Client: The target is a bacterial ferredoxin, and the site lies on its helices.

Target sequence: MTNMTHAHSHPDTCFTCAEACERCVTACLEMGDQDSKHHDLTLCIQLCRDCADICTLCGRLDARGSQFSKQFMQLCADVCEACATECEKHADHHAHCKACAEACRRCAEECRQMAN

Starting nanobody: QVQLVETGGGLVQAGGSLRLSCAASGNISSILLWGWFRQAPGKQRELVAAILRYTLEIYADSVKGRFTISRDNTKGSVYLQMNSLKPEDTAVYYCAAVILEEGGEIEAYWGRGTQVTVSS

In silico complex, binder last:
Amino acid sequence: MTNMTHAHSHPDTCFTCAEACERCVTACLEMGDQDSKHHDLTLCIQLCRDCADICTLCGRLDARGSQFSKQFMQLCADVCEACATECEKHADHHAHCKACAEACRRCAEECRQMAN
Amino acid sequence: QVQLVETGGGLVQAGGSLRLSCAASGNISSILLWGWFRQAPGKQRELVAAILRYTLEIYADSVKGRFTISRDNTKGSVYLQMNSLKPEDTAVYYCAAVILEEGGEIEAYWGRGTQVTVSS
């Protein structure tokens, strides 16, 4: 077991969320090809794309020590919560949506704590 | 490089309206989201509203129902329609954008701010 007492970093949480969102987008698009009701996943896809973009930025700003990271953490938390709420509607049937929602909830919580 | 220019600030009576505009210029492949933030004297800069690339609009609780964010992708511009203004809305308003640059980098930019003053 590696000694991880140095703590995970907030950028890691942001980048993990961005990855989960990208995987969710891909999974939703693949299901749309197989399901005539793919419009039911449109909002999930859109929110996951938005969430991936903001989480990527947020992780980079935090890693750089940017003076603006707290302002974007506020935005990132709100986007992650919106994304998680939508993904949760699909989580019972779509494992990638469940994973994305969980990653988004963690990211939102950390962003809010760090933004105060 | 990339510059954001805010316009539309000024002095207005309580209950009045203002429309803020912000335009991006420079080497831009796309604008991924816009935000409006504000900073009142002695306070920290706070999010007012954001509009994301695809669908999501976010508003601070204090402005919901009074402010509306919108974007014009062909002009590379974002707007903030501020109705039913209150003295508590007095602040410097800053435009922010998250931009995908020509080189594939995602970067955040801020404008210089525009003063909004709401008198009683």

How should I read the results?

Consultant: All structures and outcomes are computed, and none is confirmed by experiment. Numbering runs sequentially along each chain, without an antibody scheme. Each candidate is compared with the template, the best design so far.

Client: What about T55G in the binder's CDR2? The threonine packs against target Q46 and L47.

Consultant: It is predicted to stabilize the complex and enters the template. Glycine only grazes target D50, but binder R53 gains a backbone hydrogen bond to it. Glycine's flexibility may let the loop settle there.

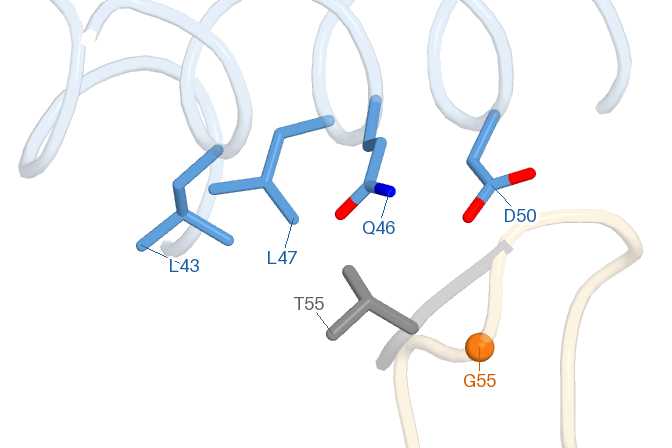
T55G near target Q46, L47 and D50, with the old side chain gray, the new orange and target residues blue. In every panel, a dashed line is a polar contact in that particular model; the discussion ignores those that don't recur across predictions.

Client: And neighboring L56F? Leucine touches target L47, V79 and A82.

Consultant: Predicted stability holds level, so the template stays. The ring keeps target L47 and A82 but loses V79, and hydrogen bonds elsewhere are traded.

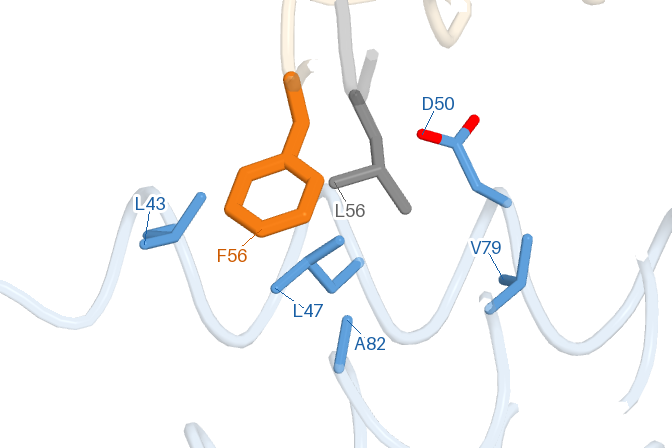
L56F beside target L47, V79 and A82.

Client: G104K changes a CDR3 glycine with no steady target contact.

Consultant: That is predicted to destabilize the complex. Lysine finds no steady partner either, and though some CDR2 contacts shift, the cause is unclear.

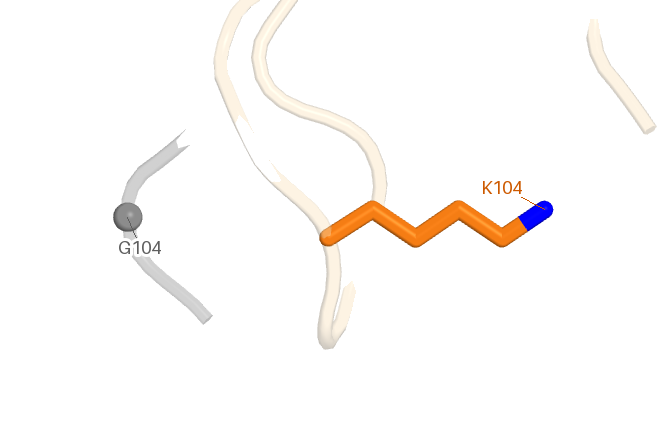
G104K with the old binder overlaid on the new pose and no target residue close enough to draw.

Client: What does I58Y do? This CDR2 isoleucine rests on target L75, D78 and V79.

Consultant: The prediction is a less stable complex. Tyrosine hydrogen-bonds to target D78 but gives up V79, and the framework loses contacts with target Q71 and Q74, which may outweigh the new bond.

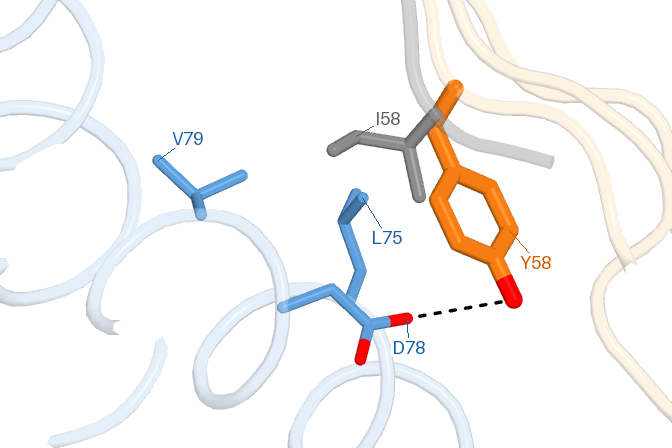
I58Y beside target L75, D78 and V79.

Client: And Y54N in CDR2? Tyrosine lies against target Q46, R49 and D50, with a backbone hydrogen bond to D50.

Consultant: A large destabilization is predicted. Asparagine touches target Q46 and hydrogen-bonds to D50, but seems too short to pack against R49.

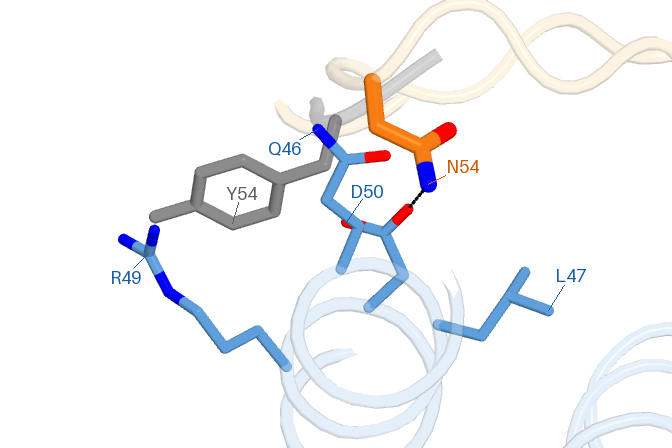
Y54N among target Q46, R49 and D50.

Client: Suppose L56F comes with A108F in CDR3. Leucine contacts target L47, V79 and A82, and alanine contacts target F72.

Consultant: The pair is predicted to destabilize the complex greatly. F56 adds target D50 and F108 adds target F68, but the pose shifts and framework contacts with target Q71 and Q74 disappear. Perhaps both rings cannot fit in this setting.

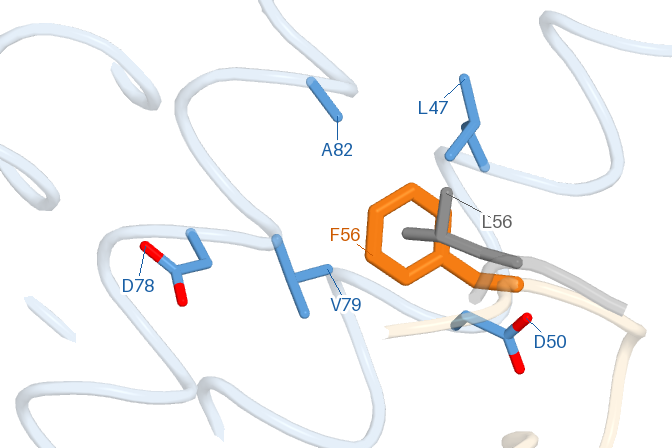
L56F near target L47, D50, V79 and A82.

Client: What about I58Y with A108F, where the old residues touch target L75, D78 and V79, and target F72, respectively?

Consultant: Together they are predicted to stabilize the complex, and both join the template. Y58 packs on target L75 and D78, while F108 meets the hydrophobic L61, F68 and F72. Since I58Y alone is unfavorable, that aromatic packing plausibly matters, though A108F is never assessed alone.

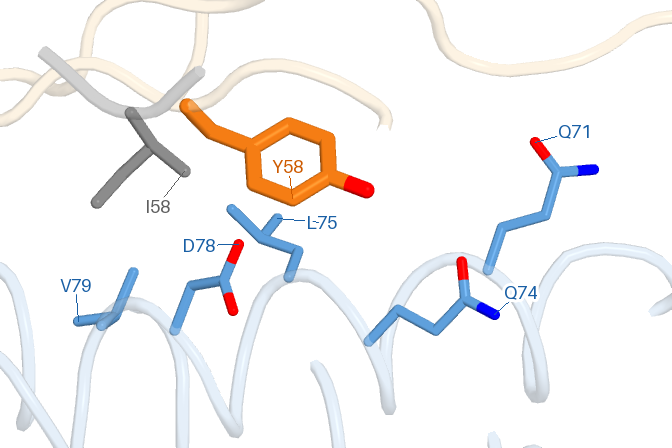
I58Y near target Q74, L75 and D78.

Client: And L56F on this template? Leucine now touches target L47, D50 and V79, its backbone bonding to D50.

Consultant: Here the complex is predicted to gain stability, and F56 is carried forward. It keeps the bond and spreads across target D50, L75, D78, V79 and A82. Given its earlier outcomes, the ring probably depends on how the surrounding residues seat the loop.

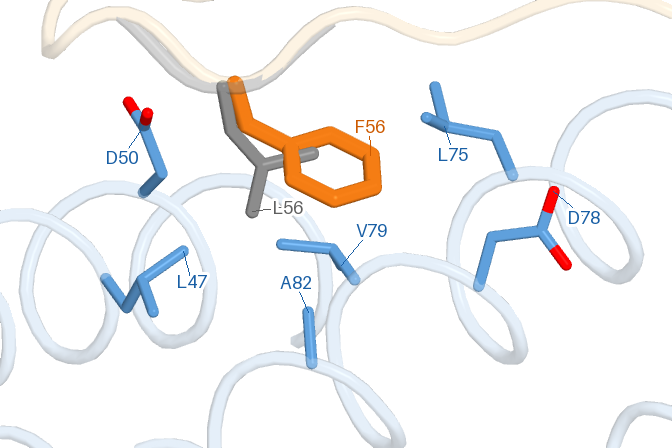
L56F against target D50, L75, D78, V79 and A82.

Client: Then F56H, replacing the ring that covers that patch?

Consultant: Predicted stability is much the same, so F56 stays. Histidine touches target L47, D50 and V79, keeps the backbone bond and hydrogen-bonds to D78, perhaps offsetting lost hydrophobic packing.

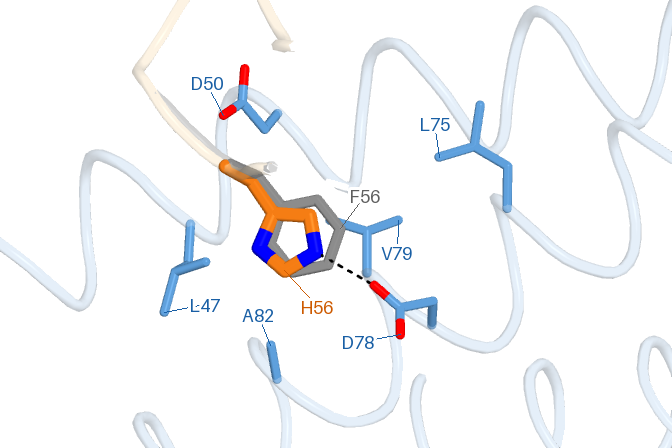
F56H near target L47, D50, D78 and V79.

Client: How does L52W fare? This CDR2 leucine sits on target D50, I54 and L75.

Consultant: It is predicted to destabilize the complex sharply. Tryptophan keeps those contacts and adds target D53, but binder R53 loses its backbone bond to D50. The bulk may displace the loop.

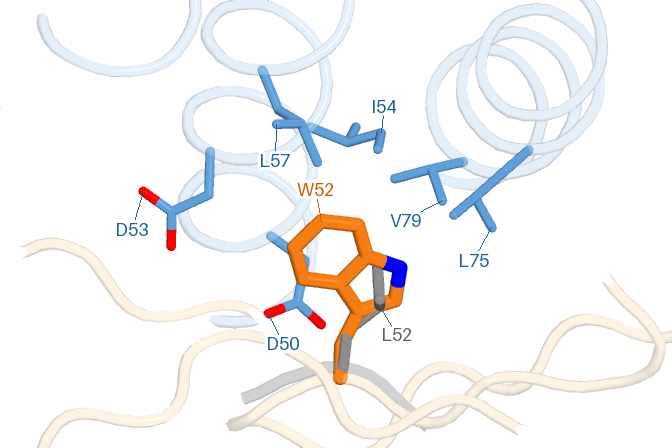
L52W among target D50, D53, I54 and L75.

Client: And Y54Q, where tyrosine packs on target Q46, R49 and D50?

Consultant: No real change is predicted, and tyrosine remains. Glutamine preserves that packing and the backbone bond to D50. Set beside asparagine on the earlier template, this suggests reach matters more than aromaticity.

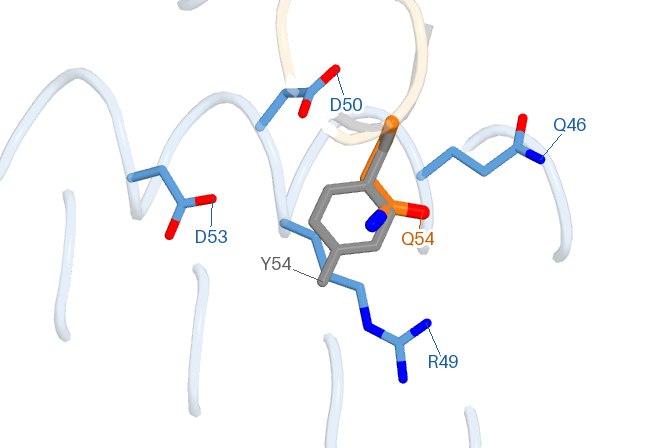
Y54Q beside target Q46, R49 and D50.

Client: What of Y59L with F108Y? Y59 in CDR2 just brushes target D78, and F108 packs on target F68 and F72.

Consultant: The pair leaves predicted stability about level and is not kept. L59 remains peripheral and Y108 holds target F68. Binder L47 picks up target F72, possibly compensating for Y108 leaving it.

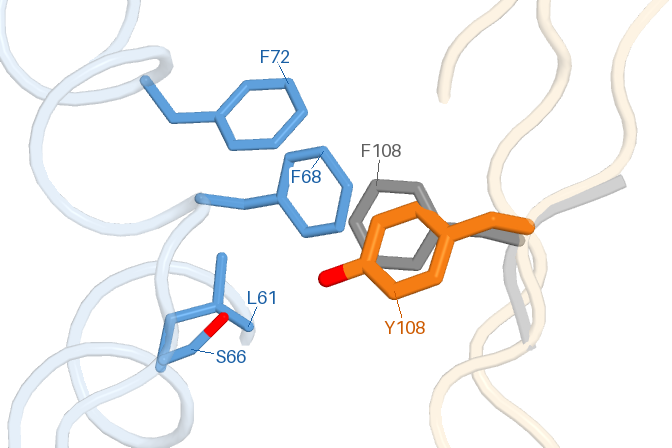
F108Y near target F68 and F72.

Client: And G104W? Glycine now makes a backbone hydrogen bond to target R64.

Consultant: The complex is predicted to be about as stable. The backbone bond moves to target R60, and the ring finds no steady packing, so it seems to add little.

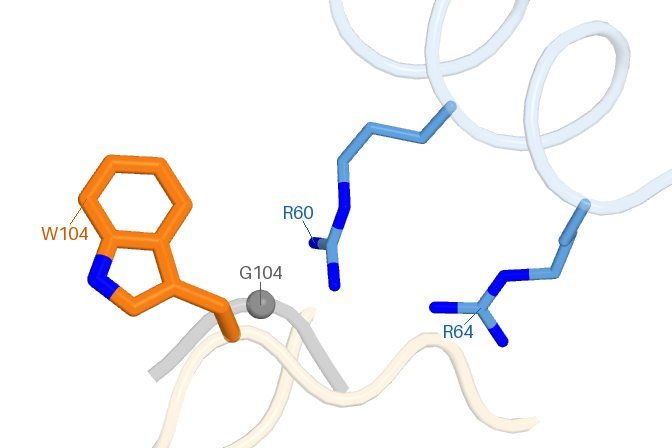
G104W near target R60 and R64.

Client: What about L52H, replacing the leucine on target D50, I54 and L75?

Consultant: Predicted stability falls steeply. Histidine hydrogen-bonds to target D50 and touches D53 and I54, but leaves L75, and binder R53 again loses its bond. With tryptophan also unfavorable, this spot appears to suit a compact aliphatic side chain.

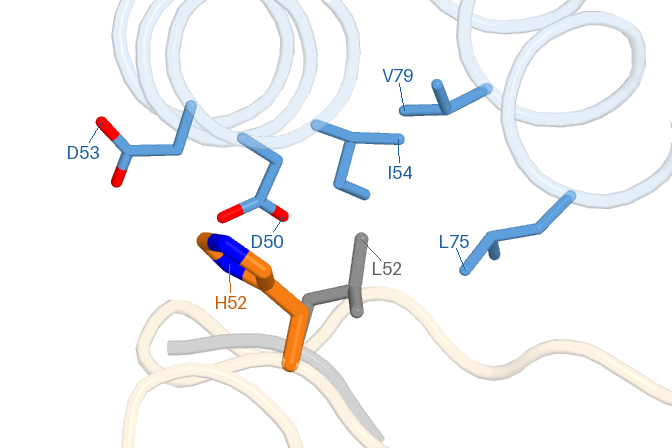
L52H among target D50, D53, I54 and L75.

Client: And Y58W with Y59L? Y58 lies on target Q74, L75 and D78, while Y59 hardly reaches D78.

Consultant: They are predicted to make little difference. Tryptophan covers the same residues and hydrogen-bonds to target D78, while L59 has no steady contact. Either large ring seems to fit at 58.

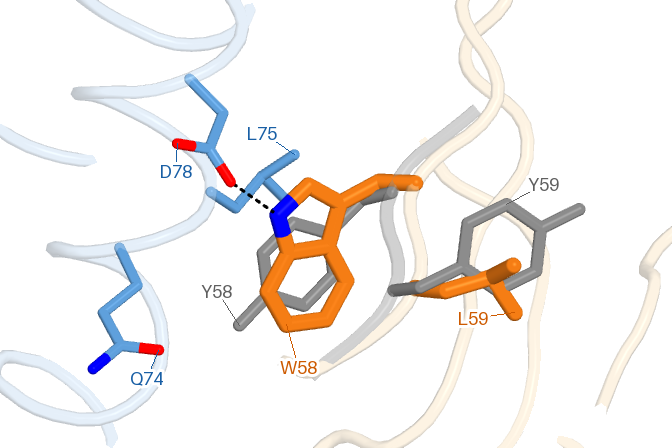
Y58W and Y59L near target Q74, L75 and D78.

Client: I99E alters a CDR3 residue without a steady target partner.

Consultant: Its predicted effect is neutral. Glutamate also lacks a partner, which probably explains the tolerance.

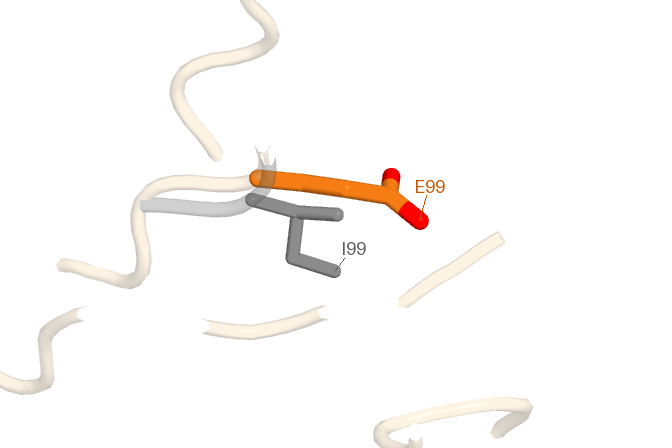
I99E, with no target residue close enough to draw.

Client: And Y59H, where tyrosine skims target D78?

Consultant: Again, no appreciable shift in stability is predicted. Histidine is just as marginal, so the position appears to contribute little.

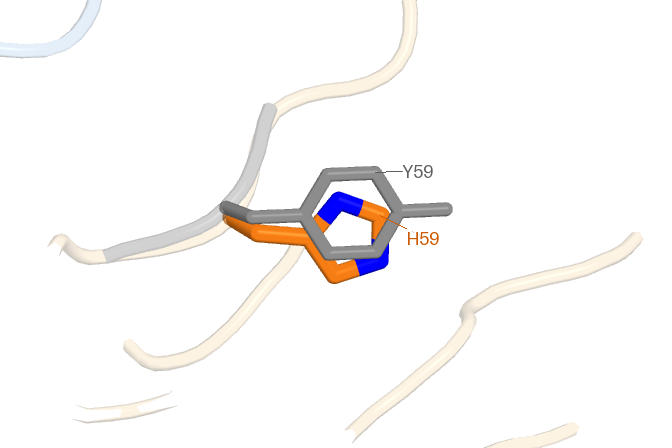
Y59H, with no target residue near enough to show.

Client: What does G104K do now that glycine's backbone bonds to target R64?

Consultant: This time predicted stability is essentially unchanged, and the template stands. As with tryptophan, the backbone bonds to target R60 instead, and the side chain gains no evident role.

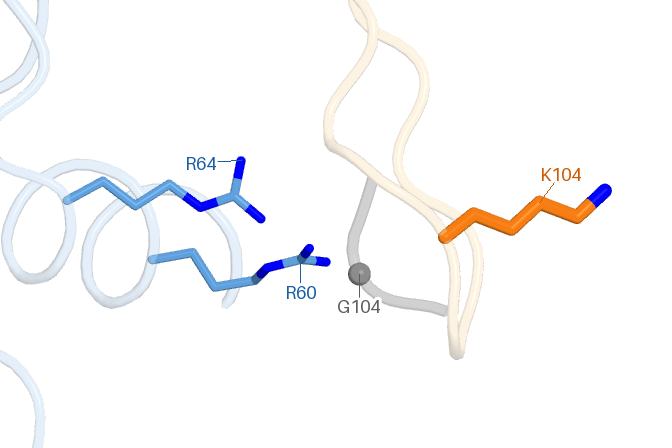
G104K near target R60 and R64.

Client: Which design is best overall?

Consultant: The one carrying T55G, L56F, I58Y and A108F. It is predicted to form a far more stable complex than the starting nanobody, with a confidently modelled interface.

Final sequence: QVQLVETGGGLVQAGGSLRLSCAASGNISSILLWGWFRQAPGKQRELVAAILRYGFEYYADSVKGRFTISRDNTKGSVYLQMNSLKPEDTAVYYCAAVILEEGGEIEFYWGRGTQVTVSS

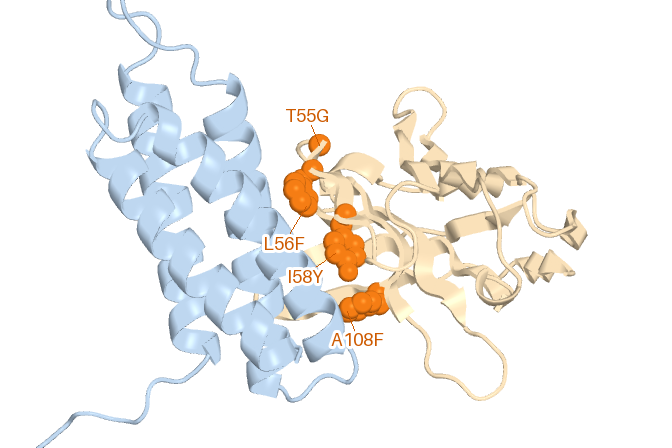
The final complex, with the target pale blue, the binder pale orange and side chains that differ from the start as orange spheres.

Client: So what does this target want from a binder?

Consultant: The predictions favor a CDR2 whose backbone, from 53 to 56, hydrogen-bonds to target D50, with glycine at 55. They favor leucine at 52 against target I54 and L75, and tyrosine or glutamine at 54 to reach target R49. Rings at 56 and 58 cover the target surface around L75, D78 and V79, while an aromatic at 108 joins framework F37 and W110 around target F68. These rings work in combination: Y58 alone is unfavorable, as is F56 with F108 without Y58.

The predictions argue against tryptophan or histidine at 52 and asparagine at 54. The replacements tried at 59, 99 and 104 bring no predicted gain, and a new side-chain hydrogen bond seems a poor reason to sacrifice existing packing.